# Designing a nanobody against GldH

The target is the gliding motility lipoprotein GldH from Saprospiraceae.

Target sequence: MIRAAFIAFTFLLTLSACDRGVLVSEKWKWKDQQWINGDKKSFVMEALDTTTVYQMDIQLSHEETYKYQNLYIKTLTKYPSGKEVSSVTSLELINEDGSWAGDKGEGGRKVDIPLQHRFTFPEVGSYTWSVEPFMRVDTVEGINSLKVVCRQVKE

Starting nanobody, numbered sequentially along the chain: QVKLQESGGGLVQPGESLTLSCAVSVRISDSLSVGWYRQAPGKQREMVASIRWGGSTEYLDSVKGRFTVSRDNTKNTVKLQMNSLKPEDTAIYYCNAYDFSGDKLDEYWGQGTQVTVSS

Backbone model:
């Protein structure tokens, strides 16, 4: 209790002083570069109001030997009310000329992909966001890491 | 190109059951993921249940244990068995399909069937 209360107080101070506009930053790594069908990765976002504008971005790292031009993902957002909304999105990994998008990094390519440019949370409270692969395979090979960042839009 | 037609909706009392059926105009094979979505008045559309091309299923948390999705690839149909219906299940239910037969994912929707659970 006392440690939890102290951590909560310290967390509020760090949010005010150090963590400008980043609501969530979560990263997952696959040691064997295999993201298996049904392997959901999730995090919680706490919305304090319904008027602050956010953006959500993905950074995907994949091997040079990744064999598709894109990665379809299925996302699920669980609202504080218990409502659930899902979407299927294509993460495009190839430039128009057929070369890999993004920059070289840690054994492959690192691509920054805007997932949602501007949005507000329609309810105050805790949201659970999750993501899983939506490719027509049981195992997606060649995925090194996925990072998801939700941050306040800067003007 | 892919056409989806829902049937089996109607008006029921709480605790009753309904079976929804979705007729799919093409073979339901390893190129399609077929599922059910619903939309209540003034709400966003939400996924209820789906079957992926490998046969694995996924359910909305609030319907787990009450709803069962199944498919018959021979008859090109997908069914949603809805048991223990509640007023909050009232919505237009849509059949949906994702088609991977090309390089890009194509998405198809039926016209919907109304399910009403009286309060």

All structures and binding outcomes here are predicted by computation rather than measured.

## Design 1

**Problem.** Will Y98F let the binder engage the target more strongly?

**Solution.** No, predicted binding is weaker, so the parent sequence stays. Y98, in the binder's CDR3, rests against target V88 and F134, whereas the variant has no reliable pose. Phenylalanine keeps the ring and lacks only the hydroxyl, which suggests that this group matters, although it has no evident partner on the target.

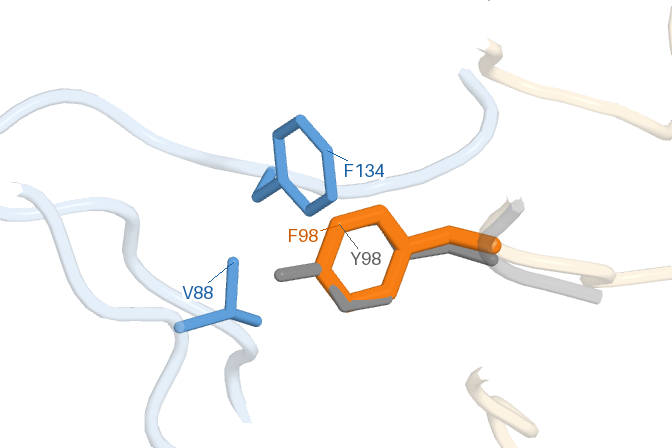
Y98F beside target V88 and F134, with the old side chain gray, the new one orange and target residues blue. Here and below, any dashes link polar atoms that lie close in one sampled model; some don't hold up in repeat predictions, and the text doesn't count them.

## Design 2

**Problem.** How would you characterise the impact of S101K on the bound state?

**Solution.** The modelled bound state is stabilised, and this becomes the parent sequence. Neither serine nor lysine at this CDR3 position holds a steady contact with the target. The neighbouring binder residue F100 trades packing on target F134 for M135, so the benefit may come indirectly from a shift in the loop.

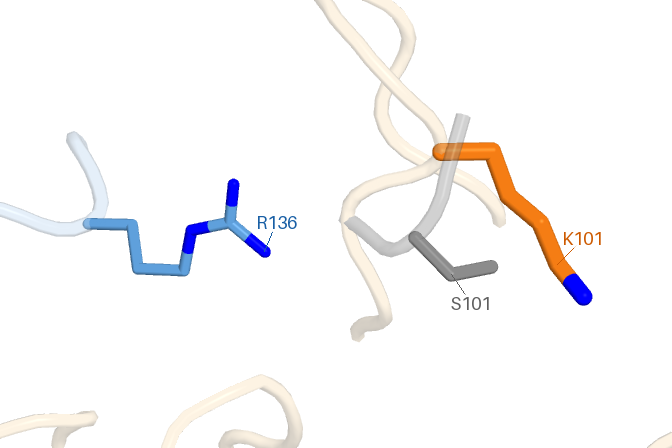
S101K with target R136.

## Design 3

**Problem.** Is S33F/Y98E/F100E better than, worse than or tied with the parent sequence?

**Solution.** Far worse, by prediction, and the swaps are dropped. In the parent, S33 of CDR1 grazes target F134, Y98 lies on V88 and F134, and F100 lies on Y72, M135 and R136. The variant finds no dependable pose. Replacing aromatic rings with carboxylates on this largely nonpolar patch is probably costly, though no swap is tested alone.

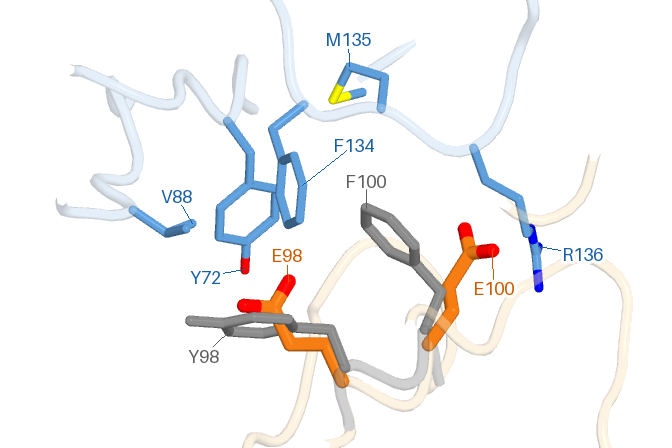
Y98E and F100E, overlaid on the parent's pose, with target Y72, V88 and F134 to R136.

## Design 4

**Problem.** Rate D30N/F100G/L105Y as positive, negative or null for affinity.

**Solution.** Strongly negative in the model, so the parent stands. D30 in CDR1 has no steady contact at this stage, but in CDR3, glycine removes the ring of F100 and tyrosine enlarges L105. That leucine packs against target Y72 and F134 and forms a backbone hydrogen bond with Y72. Either CDR3 swap could explain why no convincing complex emerges.

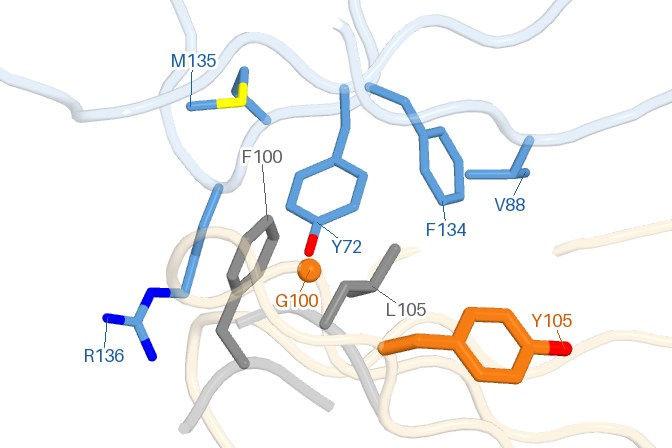
F100G and L105Y, overlaid on the parent's pose, with target Y72, V88 and F134 to R136.

## Design 5

**Problem.** Would D30E/W53P/Y98H bind better or worse than the parent sequence?

**Solution.** It is predicted to bind much worse and is set aside. W53, in CDR2, covers target F134, M135 and R136. Proline gives up that broad surface and constrains the backbone, while histidine puts a smaller, more polar ring at binder position 98. D30E looks milder, but with no reliable pose the effects cannot be separated.

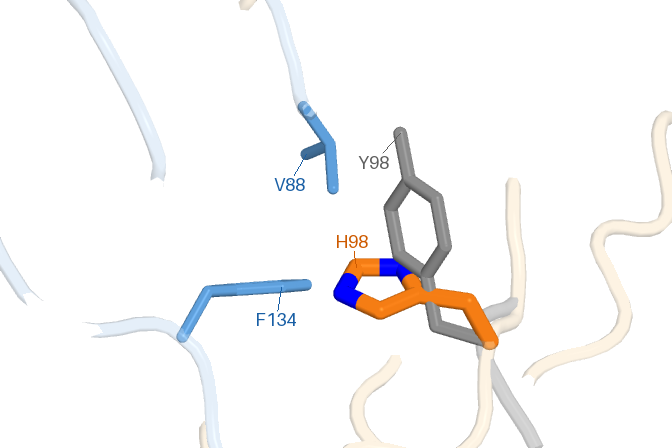
Y98H, overlaid on the parent's pose, with target V88 and F134.

## Design 6

**Problem.** In what direction, if any, would S31D/L105F move binding?

**Solution.** Sharply downward, according to the prediction, so neither swap is kept. S31 in CDR1 only brushes target R136. An aspartate might seem a good partner for that arginine, yet the variant has no trustworthy pose. Phenylalanine may fit poorly where L105 meets target Y72 and F134, though S31D could also contribute.

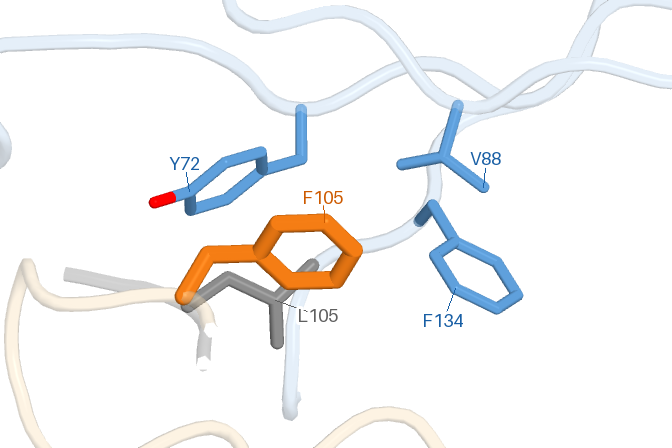
L105F with target Y72, V88 and F134.

## Design 7

**Problem.** Will S50H/G54R/F100Y strengthen the binder's hold on the target?

**Solution.** Yes, predicted binding is stronger, and all three swaps enter the parent sequence. In CDR2, R54 reaches target D138 where glycine had no steady contact, plausibly helped by their opposite charges. H50 gives up serine's faint touch on target K74, and Y100 keeps target Y72 and R136 but loses M135.

Binder E58 also loses its salt bridge to target K40, and binder D61 its packing on target E84. The arginine is an appealing explanation for the net gain, but it is not isolated.

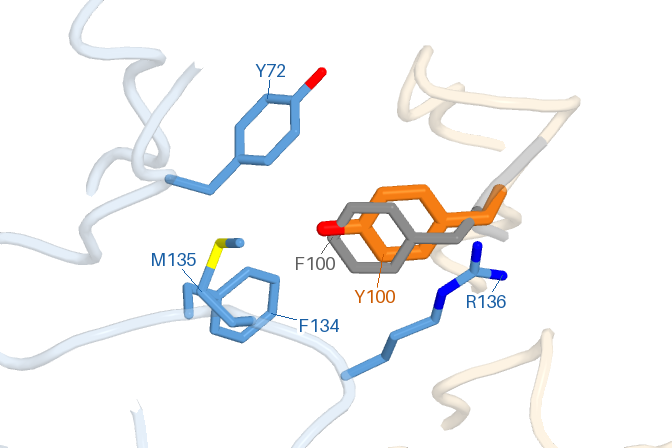
F100Y with target Y72, F134, M135 and R136.

## Design 8

**Problem.** What does S31L/D106T do to the bound state?

**Solution.** The computed bound state is stabilised, making this the new parent. Neither position, in CDR1 and CDR3 respectively, contacts the target steadily before or after. Instead, binder S29 and D30 gain backbone hydrogen bonds to target R136, and binder L32 settles on target F134. Meanwhile W53 leaves target F134 and M135, and R54 stops packing on D138. A better seating of CDR1 may outweigh those losses.

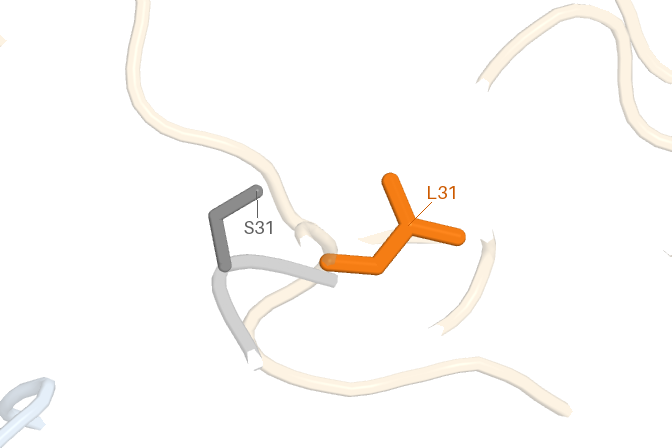
S31L, with the old binder overlaid on the new pose and no target residue near enough to draw.

## Design 9

**Problem.** Tag W53Q/K104L as better, worse or a tie.

**Solution.** Much worse in the prediction, and the parent is retained. W53 now lies against target R136 and V137, while K104 in CDR3 barely reaches target Y72. The variant yields no credible pose. Glutamine probably cannot replace tryptophan's flat packing surface, although losing the lysine may matter too.

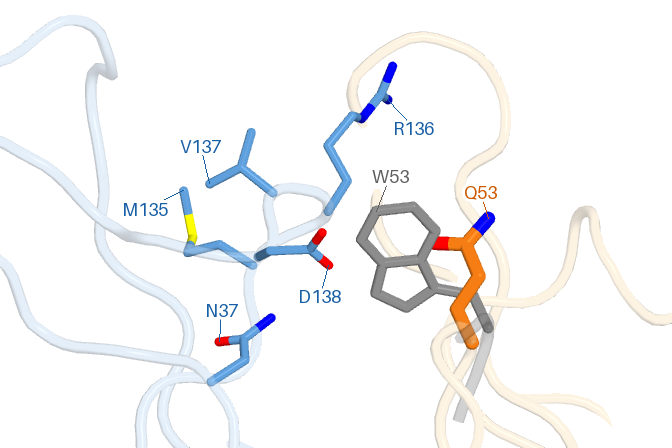
W53Q with target N37 and M135 to D138.

## Design 10

**Problem.** Is D30Y/R52E/E58G positive, negative or null for affinity?

**Solution.** Strongly negative, as modelled, so it is discarded. In the parent's CDR2, R52 forms a salt bridge with target E132, hydrogen-bonds to N37 and packs on F134, while E58 pairs with target K40 and K74. D30 has its backbone bond to target R136. The swaps set a negative charge against E132 and remove the lysines' partner, a likely reason that no firm pose is found.

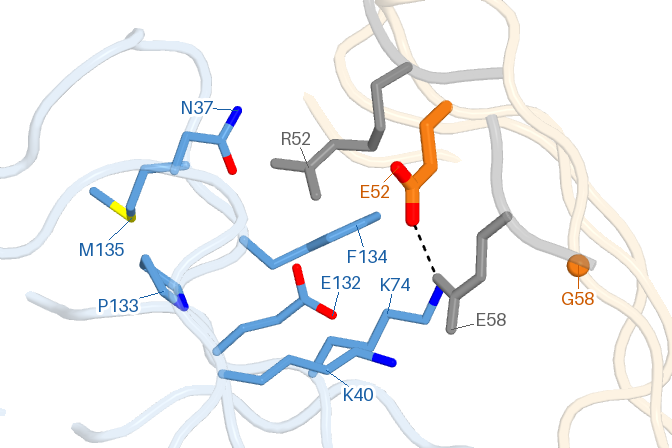
R52E and E58G with target N37, K40, K74 and E132 to M135.

## Design 11

**Problem.** How would S33A/L105F bind compared with the parent sequence?

**Solution.** Far worse, the model predicts, and the parent stays. S33 now packs on target F134, and L105 still holds Y72 and F134. Alanine removes a hydroxyl, phenylalanine adds bulk, and the pose becomes uncertain. L105F also appears in design 6, which strengthens the suspicion against it without clearing S33A.

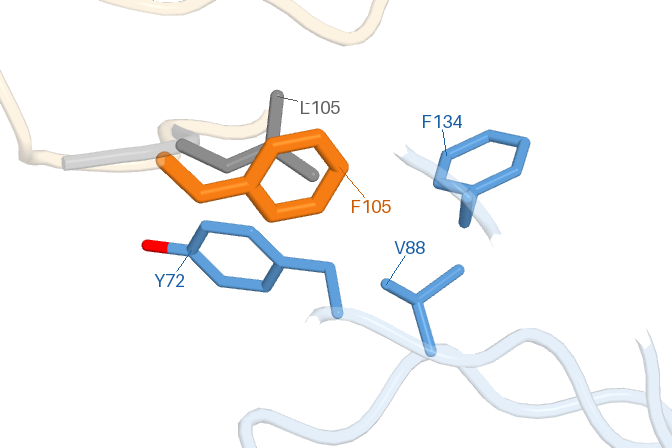
L105F, overlaid on the parent's pose, with target Y72, V88 and F134.

## Design 12

**Problem.** Which way, if any, would S29M/R54G/L105Y move binding?

**Solution.** Steeply downward in the prediction, with no dependable pose, so nothing is carried forward. In the parent, S29 makes a backbone bond to target R136, and R54 forms a salt bridge with target D138 that glycine cannot make. Every design with an aromatic residue at binder position 105 fares badly, hinting that leucine's shape suits the site, though other swaps always accompany it.

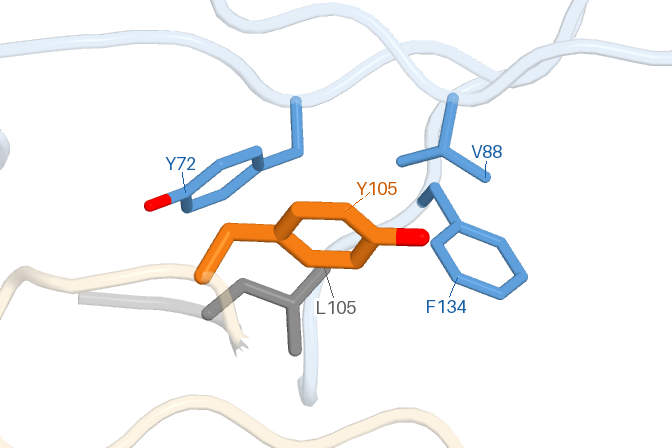
L105Y, overlaid on the parent's pose, with target Y72, V88 and F134.

## Design 13

**Problem.** Will W53Y make the binder engage more strongly?

**Solution.** No, it is expected to bind far less strongly, and tryptophan stays. Tyrosine preserves the packing on target R136 and V137 and adds hydrogen bonds to D138 and the backbone of V137. Binder R54 also gains packing on target D138. These contacts do not explain the drop. Together with the proline and glutamine designs, the result suggests that the large indole ring is hard to replace.

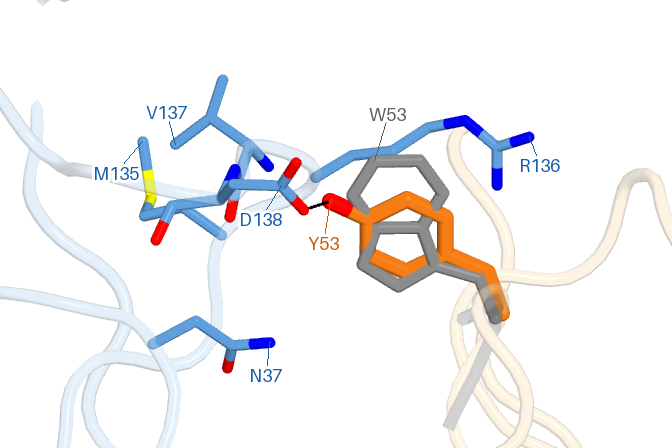
W53Y with target N37 and M135 to D138.

## Design 14

**Problem.** How does L32F/Y100F affect the bound state?

**Solution.** It is predicted to be stabilised, and both swaps join the parent sequence. In CDR1, F32 keeps leucine's packing on target F134 and R136 and extends it to M135. The restored F100 touches target Y72, M135 and R136, where Y100 had been touching only Y72. Binder D99 gains a salt bridge with target R136.

Binder S33 loses its packing on target F134, and binder R52 nears the like-charged target K74. Fuller coverage of the target's loop probably outweighs these costs, though neither swap can take sole credit.

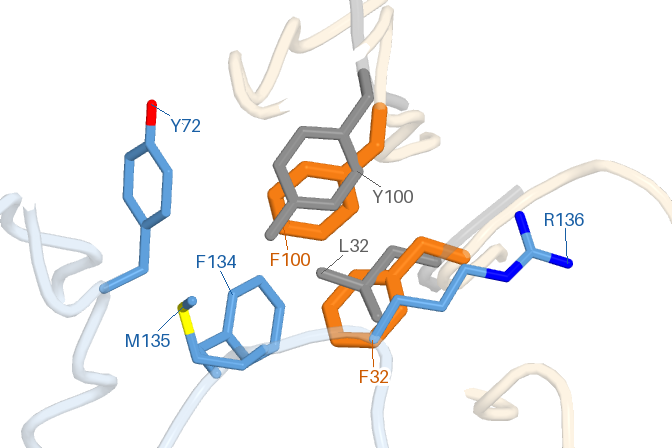
L32F and Y100F with target Y72, F134, M135 and R136.

## Design 15

**Problem.** Does F100L/D103N come out better, worse or tied?

**Solution.** Far worse by prediction, leaving the parent unchanged. L100 touches the same target residues as F100, while position 103 in CDR3 exchanges packing on target Y68 for a backbone hydrogen bond with Y72. The unfavourable approach of binder R52 to target K74 disappears, but so does the salt bridge from binder D99 to target R136. That lost bridge, or leucine's smaller packing face, may account for the decline.

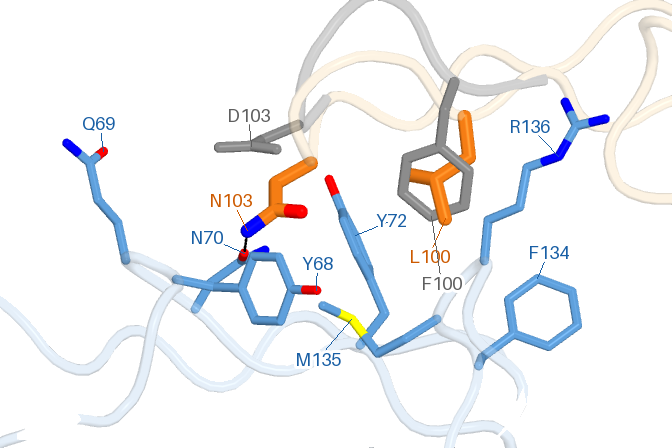
F100L and D103N with target Y68 to N70, Y72 and F134 to R136.

## Design 16

**Problem.** Rate S33I as positive, negative or null for affinity.

**Solution.** Strongly negative in the model, so serine remains. Isoleucine packs on target F134, which serine only skims, but binder R52 loses its own packing there. The branched side chain may crowd the arginine. Since the phenylalanine and alanine designs also fare badly, albeit with other swaps, serine's combination of small size and polarity may be what suits this spot.

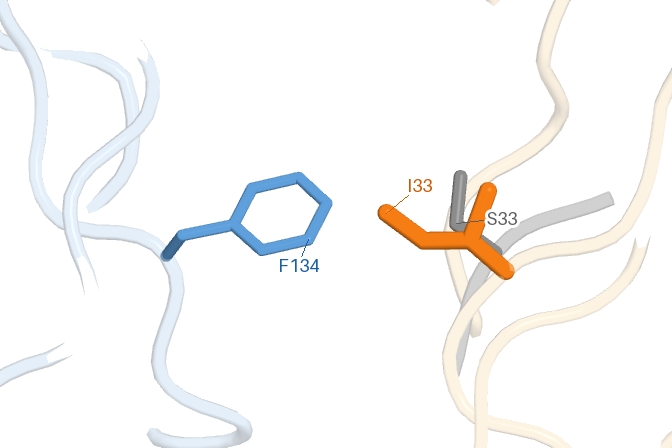
S33I with target F134.

## What the target wants from a binder

The best overall is design 14, predicted to bind far better than the start. It carries S31L/L32F/S50H/G54R/S101K/D106T, with position 100 back to phenylalanine.

Final sequence: QVKLQESGGGLVQPGESLTLSCAVSVRISDLFSVGWYRQAPGKQREMVAHIRWRGSTEYLDSVKGRFTVSRDNTKNTVKLQMNSLKPEDTAIYYCNAYDFKGDKLTEYWGQGTQVTVSS

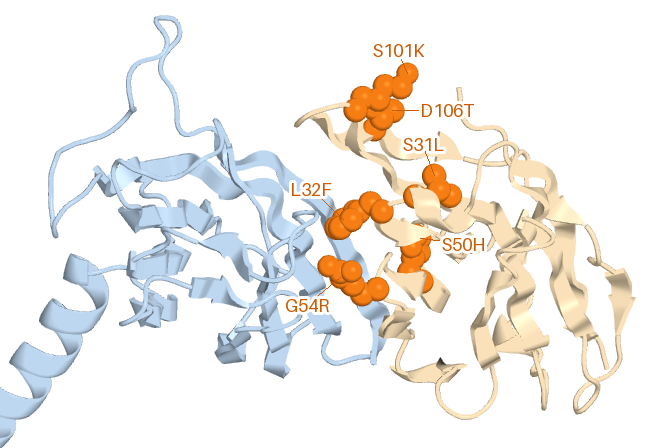
The final complex, with the target pale blue, the binder pale orange and side chains that differ from the start as orange spheres.

The predictions favor nonpolar coverage of the target's loop from F134 to V137 and the strand residues Y72 and V88. On the binder, that means phenylalanine at 32, tyrosine at 98, tryptophan at 53, an aromatic ring at 100 and probably leucine at 105. Target R136 is central, receiving this packing along with backbone hydrogen bonds from binder S29 and D30 and a salt bridge from D99.

Around that patch, the predictions favor complementary charges. Binder R52 and R54 pair with target E132 and D138 respectively, binder E58 with target K40 and K74, and binder D61 with target K78.

The modelled results argue against replacing binder Y98 or W53, even with another aromatic residue, and against isoleucine in place of S33. Less directly, they discourage rings at 105, nonaromatic residues at 100 and disruption of the charge pairs. Added contacts do not guarantee better predicted binding, while swaps with no steady contact of their own can help, perhaps by repositioning their neighbours.